Side-chain swaps in a minibinder against a PPOX class probable F420-dependent enzyme

The target is a PPOX class probable F420-dependent enzyme from Actinomycetota.

Target sequence: MPEPLSAEVRELLARPNPAVIATVRPDGSPVSVATWYLLDGDRILVNMDEGRRRLEWLRQDPRVSLTALAEGDWYTHVSVQGRVVEWRDDEDLADIDRLSRHYGGGAYPNRERRRVSAWIEVEHVHGWGRVAARG

Starting binder sequence: SFFSPAARFIEALVEFFESSSLSKEEKREAIREFQALVSEAARKGELSAAEIQYFRELLQDMGDDVDDDY

The predicted pose of the binder on its target:
């Protein structure tokens, strides 16, 4: 069941925050990396090169944890747990360009590689500081 | 592609690395050198935010490849 996002959590997630995404390898191990993300309605959009190992991990196990930290305020952050529920080939690179412009980068520089978008449905939300969320 | 000159230089080095036969430790050292090059170029303002993210993603996956081969 998706969990609703409070106004405060939604406002934080709508910013181009530093974020870390954790995914599950085939052996069950967690791996986490820095990532761009975009709040897209009630879901979180991420985008990857089609050849990345993380893409194949997510196709096998769609569970995700993502933590976004308010820039310049270590004590304000939100963590979401959820899963990928939708995939799309980013054939015209429109999705990665949305992310790039959101983070201040203009058009994404690599135009030759294929990319894949994934939408994460949010199942649990845990906020700290100004964005403490209801459980 | 919309790569800056600094990004094209780093990309060419990565391509050369990918064509080379290197030990696992040599690959790790090369990845560290690429990270240093990206960080230095970023500090100098020679890379856009998008170029920095492109290399971050690339180097993350290269590291995963080296770790998975053992």
């Amino acid at each position: 069941m998706p969990e609703p996002l409070s106004a405060e959590v939604r406002e934080l997630l709508a910013r181009p925050n530093p974020a870390v995404i954790a995914t599950v390898r085939p052996d069950g191990s967690p791996v986490s990396v820095a990532t761009w993300y975009l709040l897209d309605g009630d879901r979180i959009l991420v985008n990857m090169d089609e050849g990345r190992r993380r893409l194949e991990w997510l196709r096998q196990d769609p569970r995700v944890s993502l933590t976004a930290l308010a820039e310049g305020d270590w004590y304000t952050h939100v963590s979401v747990q959820g899963r990928v529920v939708e995939w799309r080939d980013d054939e015209d690179l429109a999705d990665i360009d949305r992310l790039s412009r959101h983070y201040g980068g203009g058009a994404y520089p690599n135009r030759e590689r294929r990319r894949v978008s994934a939408w994460i449905e949010v199942e649990h939300v845990h906020g700290w500081g100004r964005v403490a969320a209801r459980g | 592609s919309f790569f800056s000159p600094a990004a094209r230089f780093i990309e060419a080095l990565v391509e050369f690395f990918e064509s080379s036969s290197l030990s696992k430790e040599e690959k790790r050292e090369a990845i560290r050198e690429f990270q240093a090059l990206v960080s230095e170029a970023a500090r100098k303002g020679e890379l856009s935010a998008a170029e920095i993210q492109y290399f971050r993603e690339l180097l993350q996956d290269m590291g995963d490849d080296v770790d998975d081969d053992y």

All structures and effects on binding are computed in silico, not measured.

The first variant combines S1A, in the binder's N-terminal loop, with D68L, in its third helix, and underperforms the starting design in silico. S1 hydrogen bonds to target E112 through both backbone and side chain, while D68 forms salt bridges with target R25 and R53. The swaps remove a hydroxyl and a negative charge, and the variant cannot be placed reliably on the target. Either loss could be responsible. The starting sequence remains the working design.

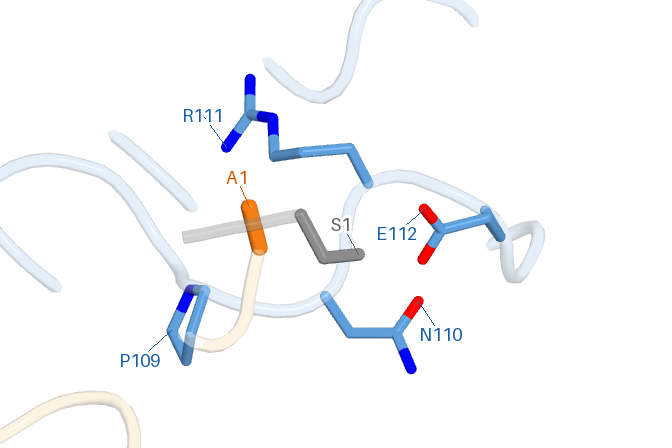
S1A near target P109 and E112, with the variant laid onto the earlier pose, the old side chain gray, the new one orange and target residues blue. The close-ups each come from a single predicted structure, whose polar contacts are dashed; only those that persist from model to model count as bonds in the text.

Q53N, in the third helix, is predicted to stabilize the complex. The glutamine rests against target W36. Asparagine, one methylene shorter, keeps that contact and adds a hydrogen bond to target Y108, as does the backbone of binder Y54. The shorter side chain probably holds its amide at a better distance from this target loop. Q53N enters the working design.

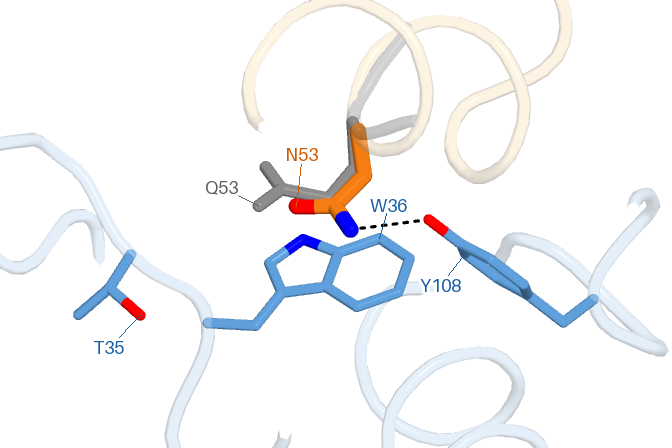
Q53N with target T35, W36 and Y108.

A50P, also in the third helix, underperforms in silico. Proline lies against target G105 and P109 just as alanine does. Farther along, binder D64 gains a salt bridge to target R54, and binder D65 stops packing against target R53. These changes do not clearly explain the result, although proline's constrained backbone may suit the helix less well. A50 is retained.

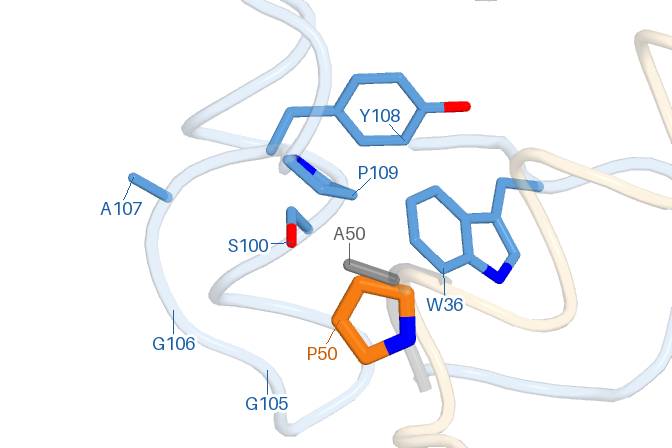
A50P beside target G105, Y108 and P109.

Together, A50S and N53S are predicted to destabilize the complex severely. No dependable binding arrangement emerges. A50S puts a hydroxyl where a methyl group meets target G105 and P109, and N53S removes the amide side chain that touches target W36 and bonds to Y108. Serine may be too polar at the first site or too short at the second, but the pair does not separate these possibilities. Neither swap is kept.

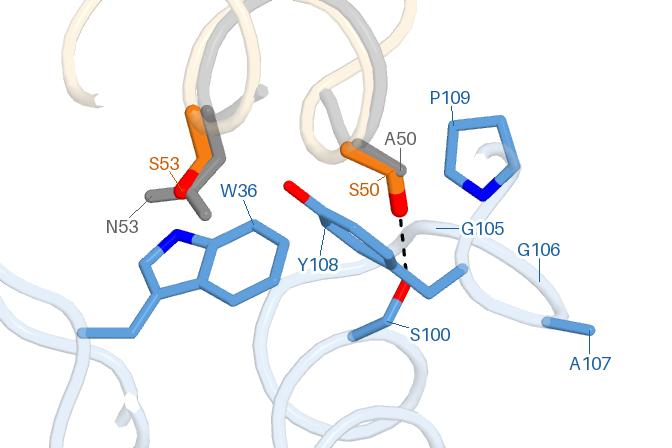
A50S and N53S with target W36, G105, Y108 and P109.

The third-helix swap D61E underperforms the working design in silico. Aspartate lies against target R52 and accepts a hydrogen bond from the backbone of target R53. Glutamate still touches R52, but loses that bond and brings its charge close to target D49, another acid. The hydrogen bonds from binder N53 and Y54 to target Y108 also disappear, along with the contact between binder D64 and target W57. The extra length appears to misplace the carboxylate, and D61 stays.

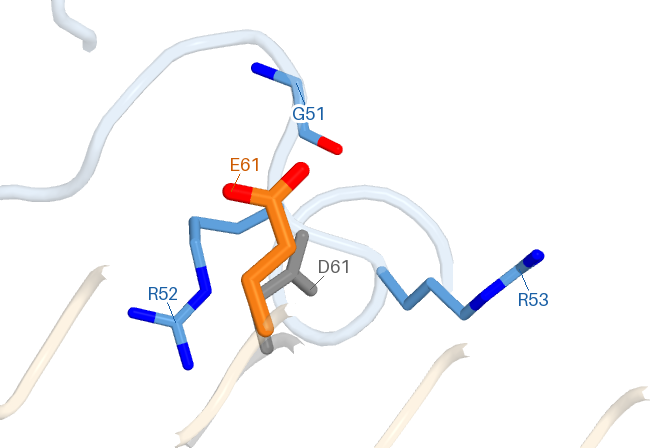
D61E with target G51, R52 and R53.

A variant pairing F2L, in the N-terminal loop, with D65R, in the third helix, outperforms the working design in silico. In the working design, F2 only packs against target P109. L2 touches both P109 and R111 and makes a backbone-to-backbone hydrogen bond with P109. R65 gives up the aspartate's salt bridge to target R53 and lies against it despite their like charges, but it reaches the backbone of target G51 with a hydrogen bond. Binder D64, meanwhile, trades packing on target R53 for a salt bridge to target R54. The new contacts may outweigh the repulsion, though neither swap can be credited alone. Both are carried forward.

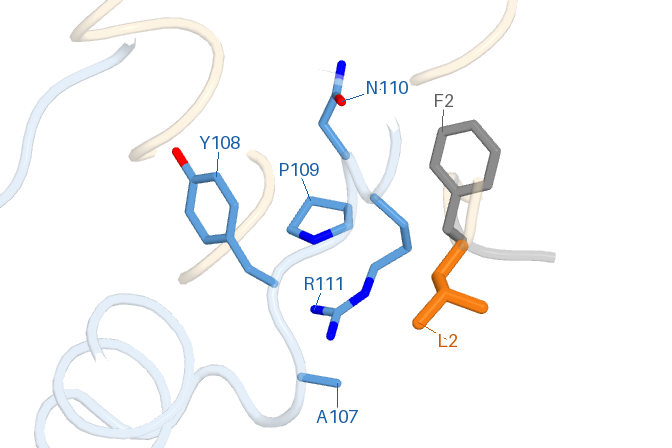
F2L with target A107, P109 and R111.

A50L with E51Q, at adjacent third-helix positions, is predicted to destabilize the complex strongly. Binder A50 sits against target G105 and P109, and binder E51 also leans on P109, whereas the variant has no well-defined pose. Leucine may crowd the target loop, or the loss of the glutamate's charge may matter. Both swaps are discarded.

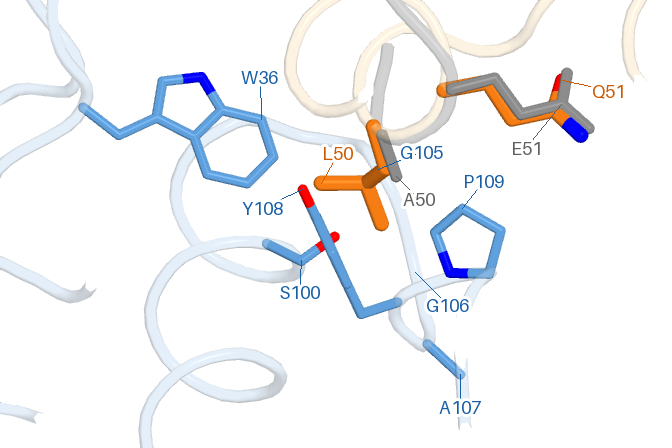
A50L and E51Q near target G105 and P109, with the variant laid onto the earlier pose.

In the N-terminal loop, F3V underperforms in silico. The phenylalanine ring covers target P109 and N110, while valine makes no consistent contact with the target. Binder N53 and Y54 also lose their hydrogen bonds to target Y108. Valine is hydrophobic but probably too short to reach, and the wider losses suggest that the ring helps seat the third helix. F3 is retained.

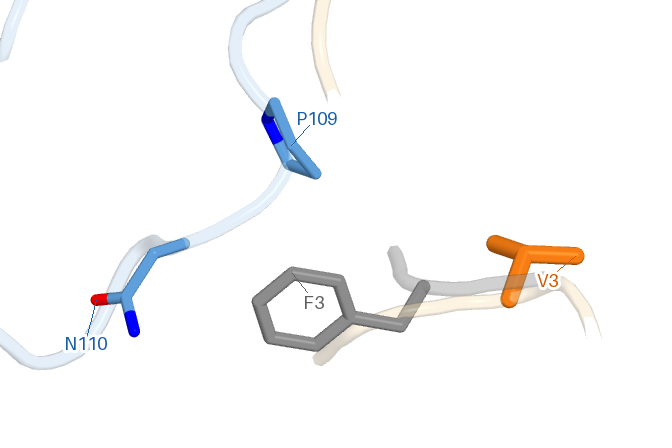
F3V with target P109 and N110.

For D61Y, the prediction is a large destabilization of the complex. The model finds no convincing placement, so the aspartate's contacts with target R52 and the R53 backbone have no clear replacement. Tyrosine is bulky and uncharged. Given the glutamate result, this site appears to need a short side chain, and the nearby arginines probably favor an acidic one. The working design keeps D61.

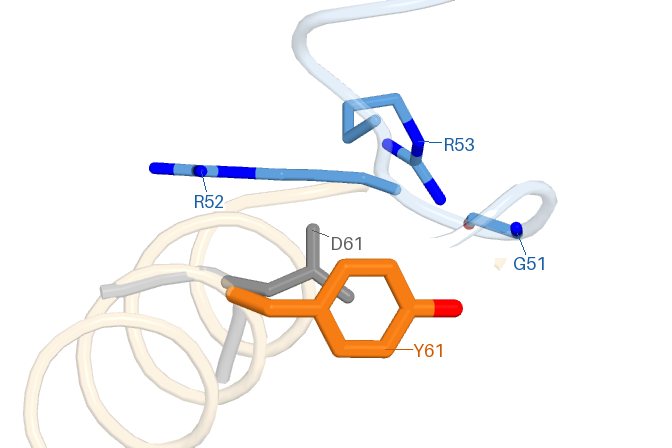
D61Y near target G51, R52 and R53, with the variant laid onto the earlier pose.

A7G, in the binder's first helix, is predicted to stabilize the complex. Neither alanine nor glycine holds a contact with the target, so the effect seems indirect. Binder A50 moves from target G105 and P109 onto Y108, and binder Y54 gains packing against P109. Removing the methyl group may let the helices settle differently against the target loop, but the contacts do not establish a cause. A7G joins the working design.

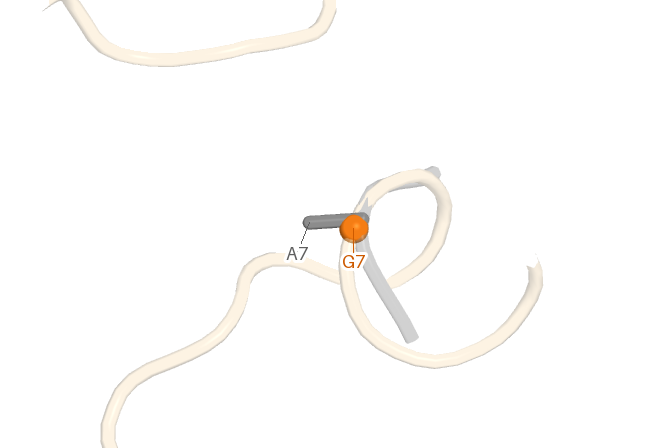
A7G, with no target residue close enough to be drawn.

The combination of A50W and D69E, the latter in the C-terminal loop, underperforms by a wide margin in silico. In place of alanine's contact with target Y108, tryptophan spreads across target W36, Y103, G104, G105 and P109 and hydrogen bonds to S100. D69 only grazes target R53, and E69 has no lasting contact. The binder shifts: L2 picks up target G105, but F3 leaves target N110, E51 leaves target P109, N53 loses its bond to target Y108, and D61 comes up against the like-charged target D49. The large ring plausibly wins its contacts by displacing the rest of the interface, although its effect is not isolated. Neither swap is kept.

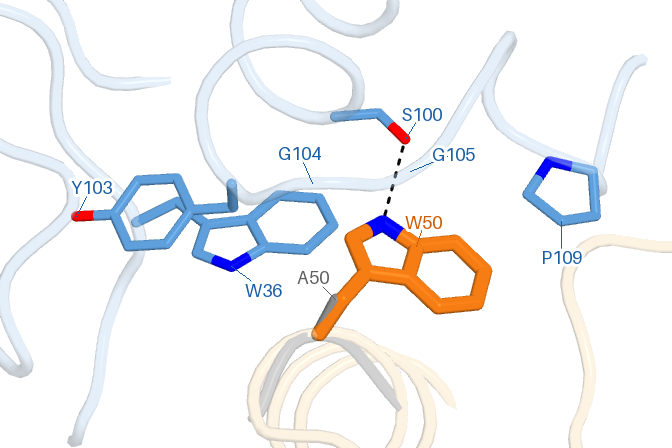
A50W with target W36, S100, Y103, G104, G105 and P109, with the old binder laid onto the new pose.

L2I leaves the predicted stability essentially unchanged. Isoleucine preserves the N-terminal loop's packing and backbone hydrogen bond with target P109, while exchanging a contact with target R111 for one with A107. Because the hydrogen bond belongs to the main chain, it is reasonable that either of these similarly sized hydrophobic residues supports it. L2 remains in the working design.

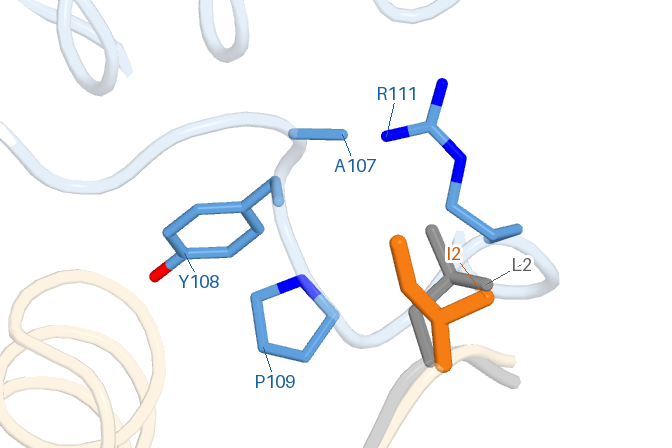
L2I with target A107, P109 and R111.

D68E performs on a par with the working design in silico. At the end of the third helix, aspartate pairs with target R25 and R53. Glutamate loses R25 but keeps the salt bridge to R53, packs against that residue and hydrogen bonds to target W57. The gains and losses appear to balance, so this site accepts a longer acid more readily than binder position 61 does. D68 stays.

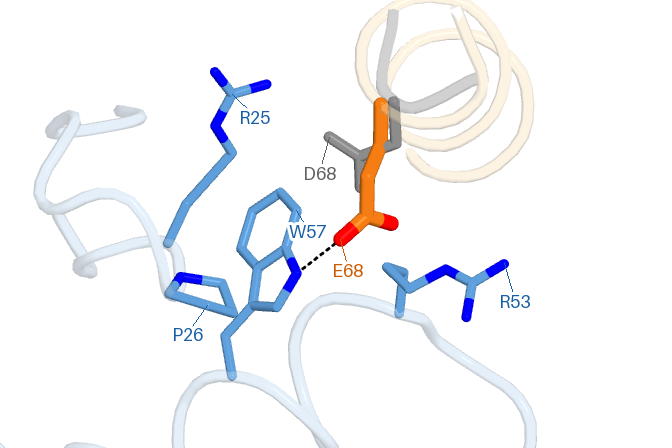
D68E with target R25, R53 and W57.

A50G together with E51D is predicted to destabilize the complex markedly. The variant's position on the target is left uncertain. Both swaps shorten side chains that touch the same target loop, A50 at Y108 and E51 at P109, and glycine and aspartate also favor helices less than the residues they replace. Lost packing and a looser helix are both possible causes. The pair is dropped.

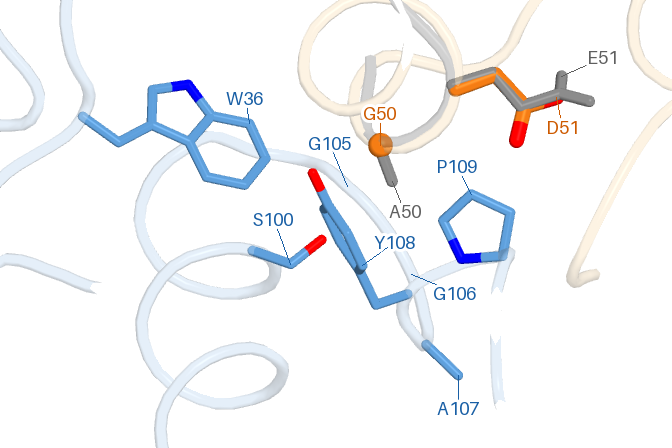
A50G and E51D near target Y108 and P109, with the variant laid onto the earlier pose.

No appreciable change in stability is predicted for L58A. Leucine and alanine at this third-helix position both only brush target R52. Binder Y54 exchanges packing on target P109 for R113, and binder E57 comes near the like-charged target D49, without an evident net effect. The leucine's bulk seems to contribute little to the interface. The working design is unchanged.

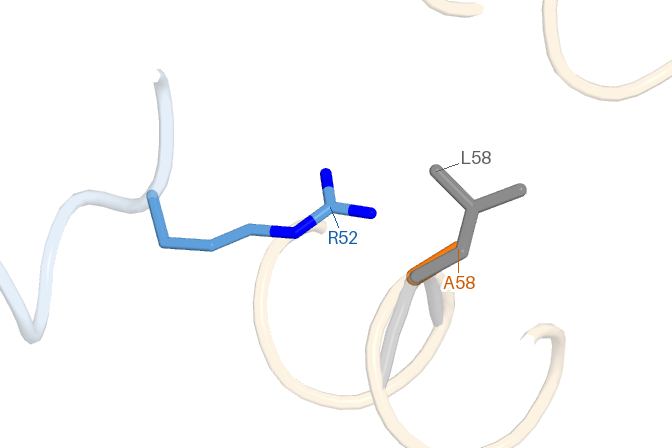
L58A with target R52.

F3Q falls far short of the working design in silico. Glutamine fails to maintain the ring's contacts with target P109 and N110. As with valine, the hydrogen bonds from binder N53 and Y54 to target Y108 are lost, and here binder A50 also slips from Y108 back to G105 and P109. Neither a small hydrophobic side chain nor a longer polar one replaces phenylalanine, which suggests that its broad, nonpolar face matters. F3 is kept.

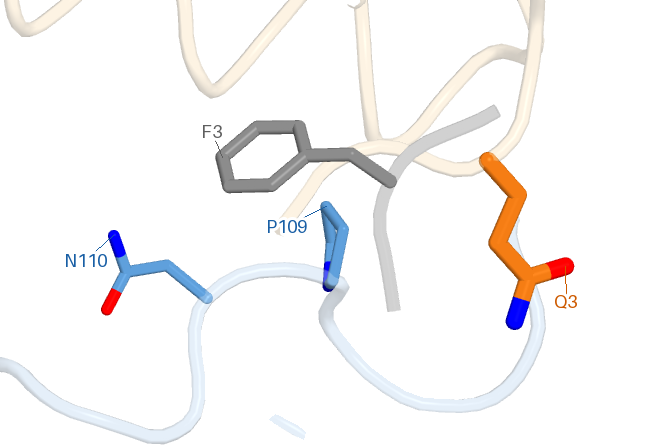
F3Q with target P109 and N110.

Combining A49V and A50G in the third helix is predicted to destabilize the complex substantially. Binder A49 lightly touches target W36, Y103, G104 and G105, whereas V49 has no persistent contact. G50 loses alanine's packing on target Y108 and only skims W36. The binder moves, breaking the N53 and Y54 hydrogen bonds to target Y108 and the contact between binder E57 and target M48. Added branching at position 49, the missing methyl at position 50, or both may unseat the helix. Neither swap is adopted.

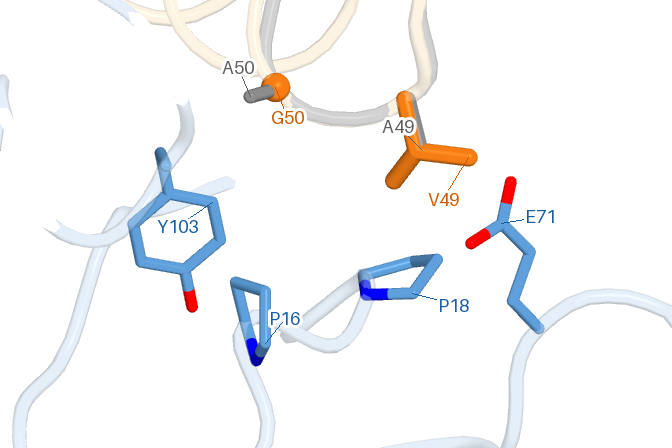
A49V and A50G with target P16, P18, E71 and Y103, with the old binder laid onto the new pose.

The best design overall carries F2L, A7G, Q53N and D65R. It far outperforms the starting design in silico, and its interface is predicted with confidence.

Final binder sequence: SLFSPAGRFIEALVEFFESSSLSKEEKREAIREFQALVSEAARKGELSAAEINYFRELLQDMGDRVDDDY

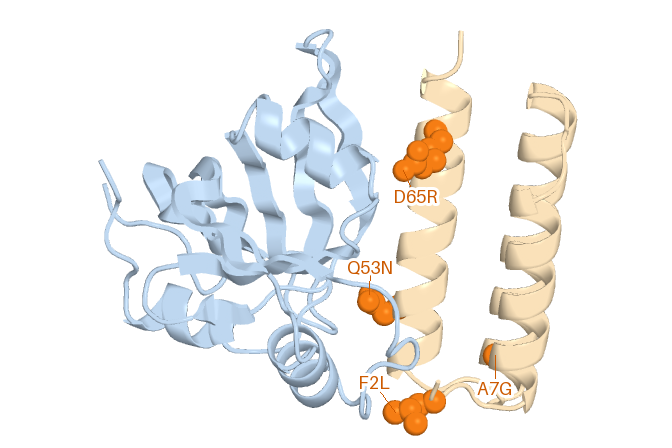
The final complex, with the target pale blue, the binder pale orange and the side chains that differ from the start as orange spheres.

The predictions favor a binder that fits closely against the target loop containing Y108, P109 and N110. On the binder, this calls for leucine or isoleucine at position 2, the aromatic ring of F3, and the short amide of N53, which touches target W36 and hydrogen bonds to Y108. Binder Y54 packs along the same loop and bonds to Y108 and N110, though it is never varied. Alanine is favored at position 50, with E51 beside it. Every variant altering A50 underperforms, but only proline is tested alone. Away from the interface, glycine is favored over alanine at position 7.

Along the rest of the third helix, the predictions favor acids facing the target's arginines. Binder E57, also never varied, pairs with target R52 and R115. Position 61 prefers the short aspartate, which pairs with target R52 and bonds to the R53 backbone, while position 68 takes either acid opposite target R53. Binder R65 is an exception, reaching the target G51 backbone, but it is supported only in combination with F2L. The predictions argue against replacing the ring of F3 with a small or polar side chain, lengthening or enlarging D61, and adding contacts around position 50 at the cost of the hydrogen bonds to target Y108.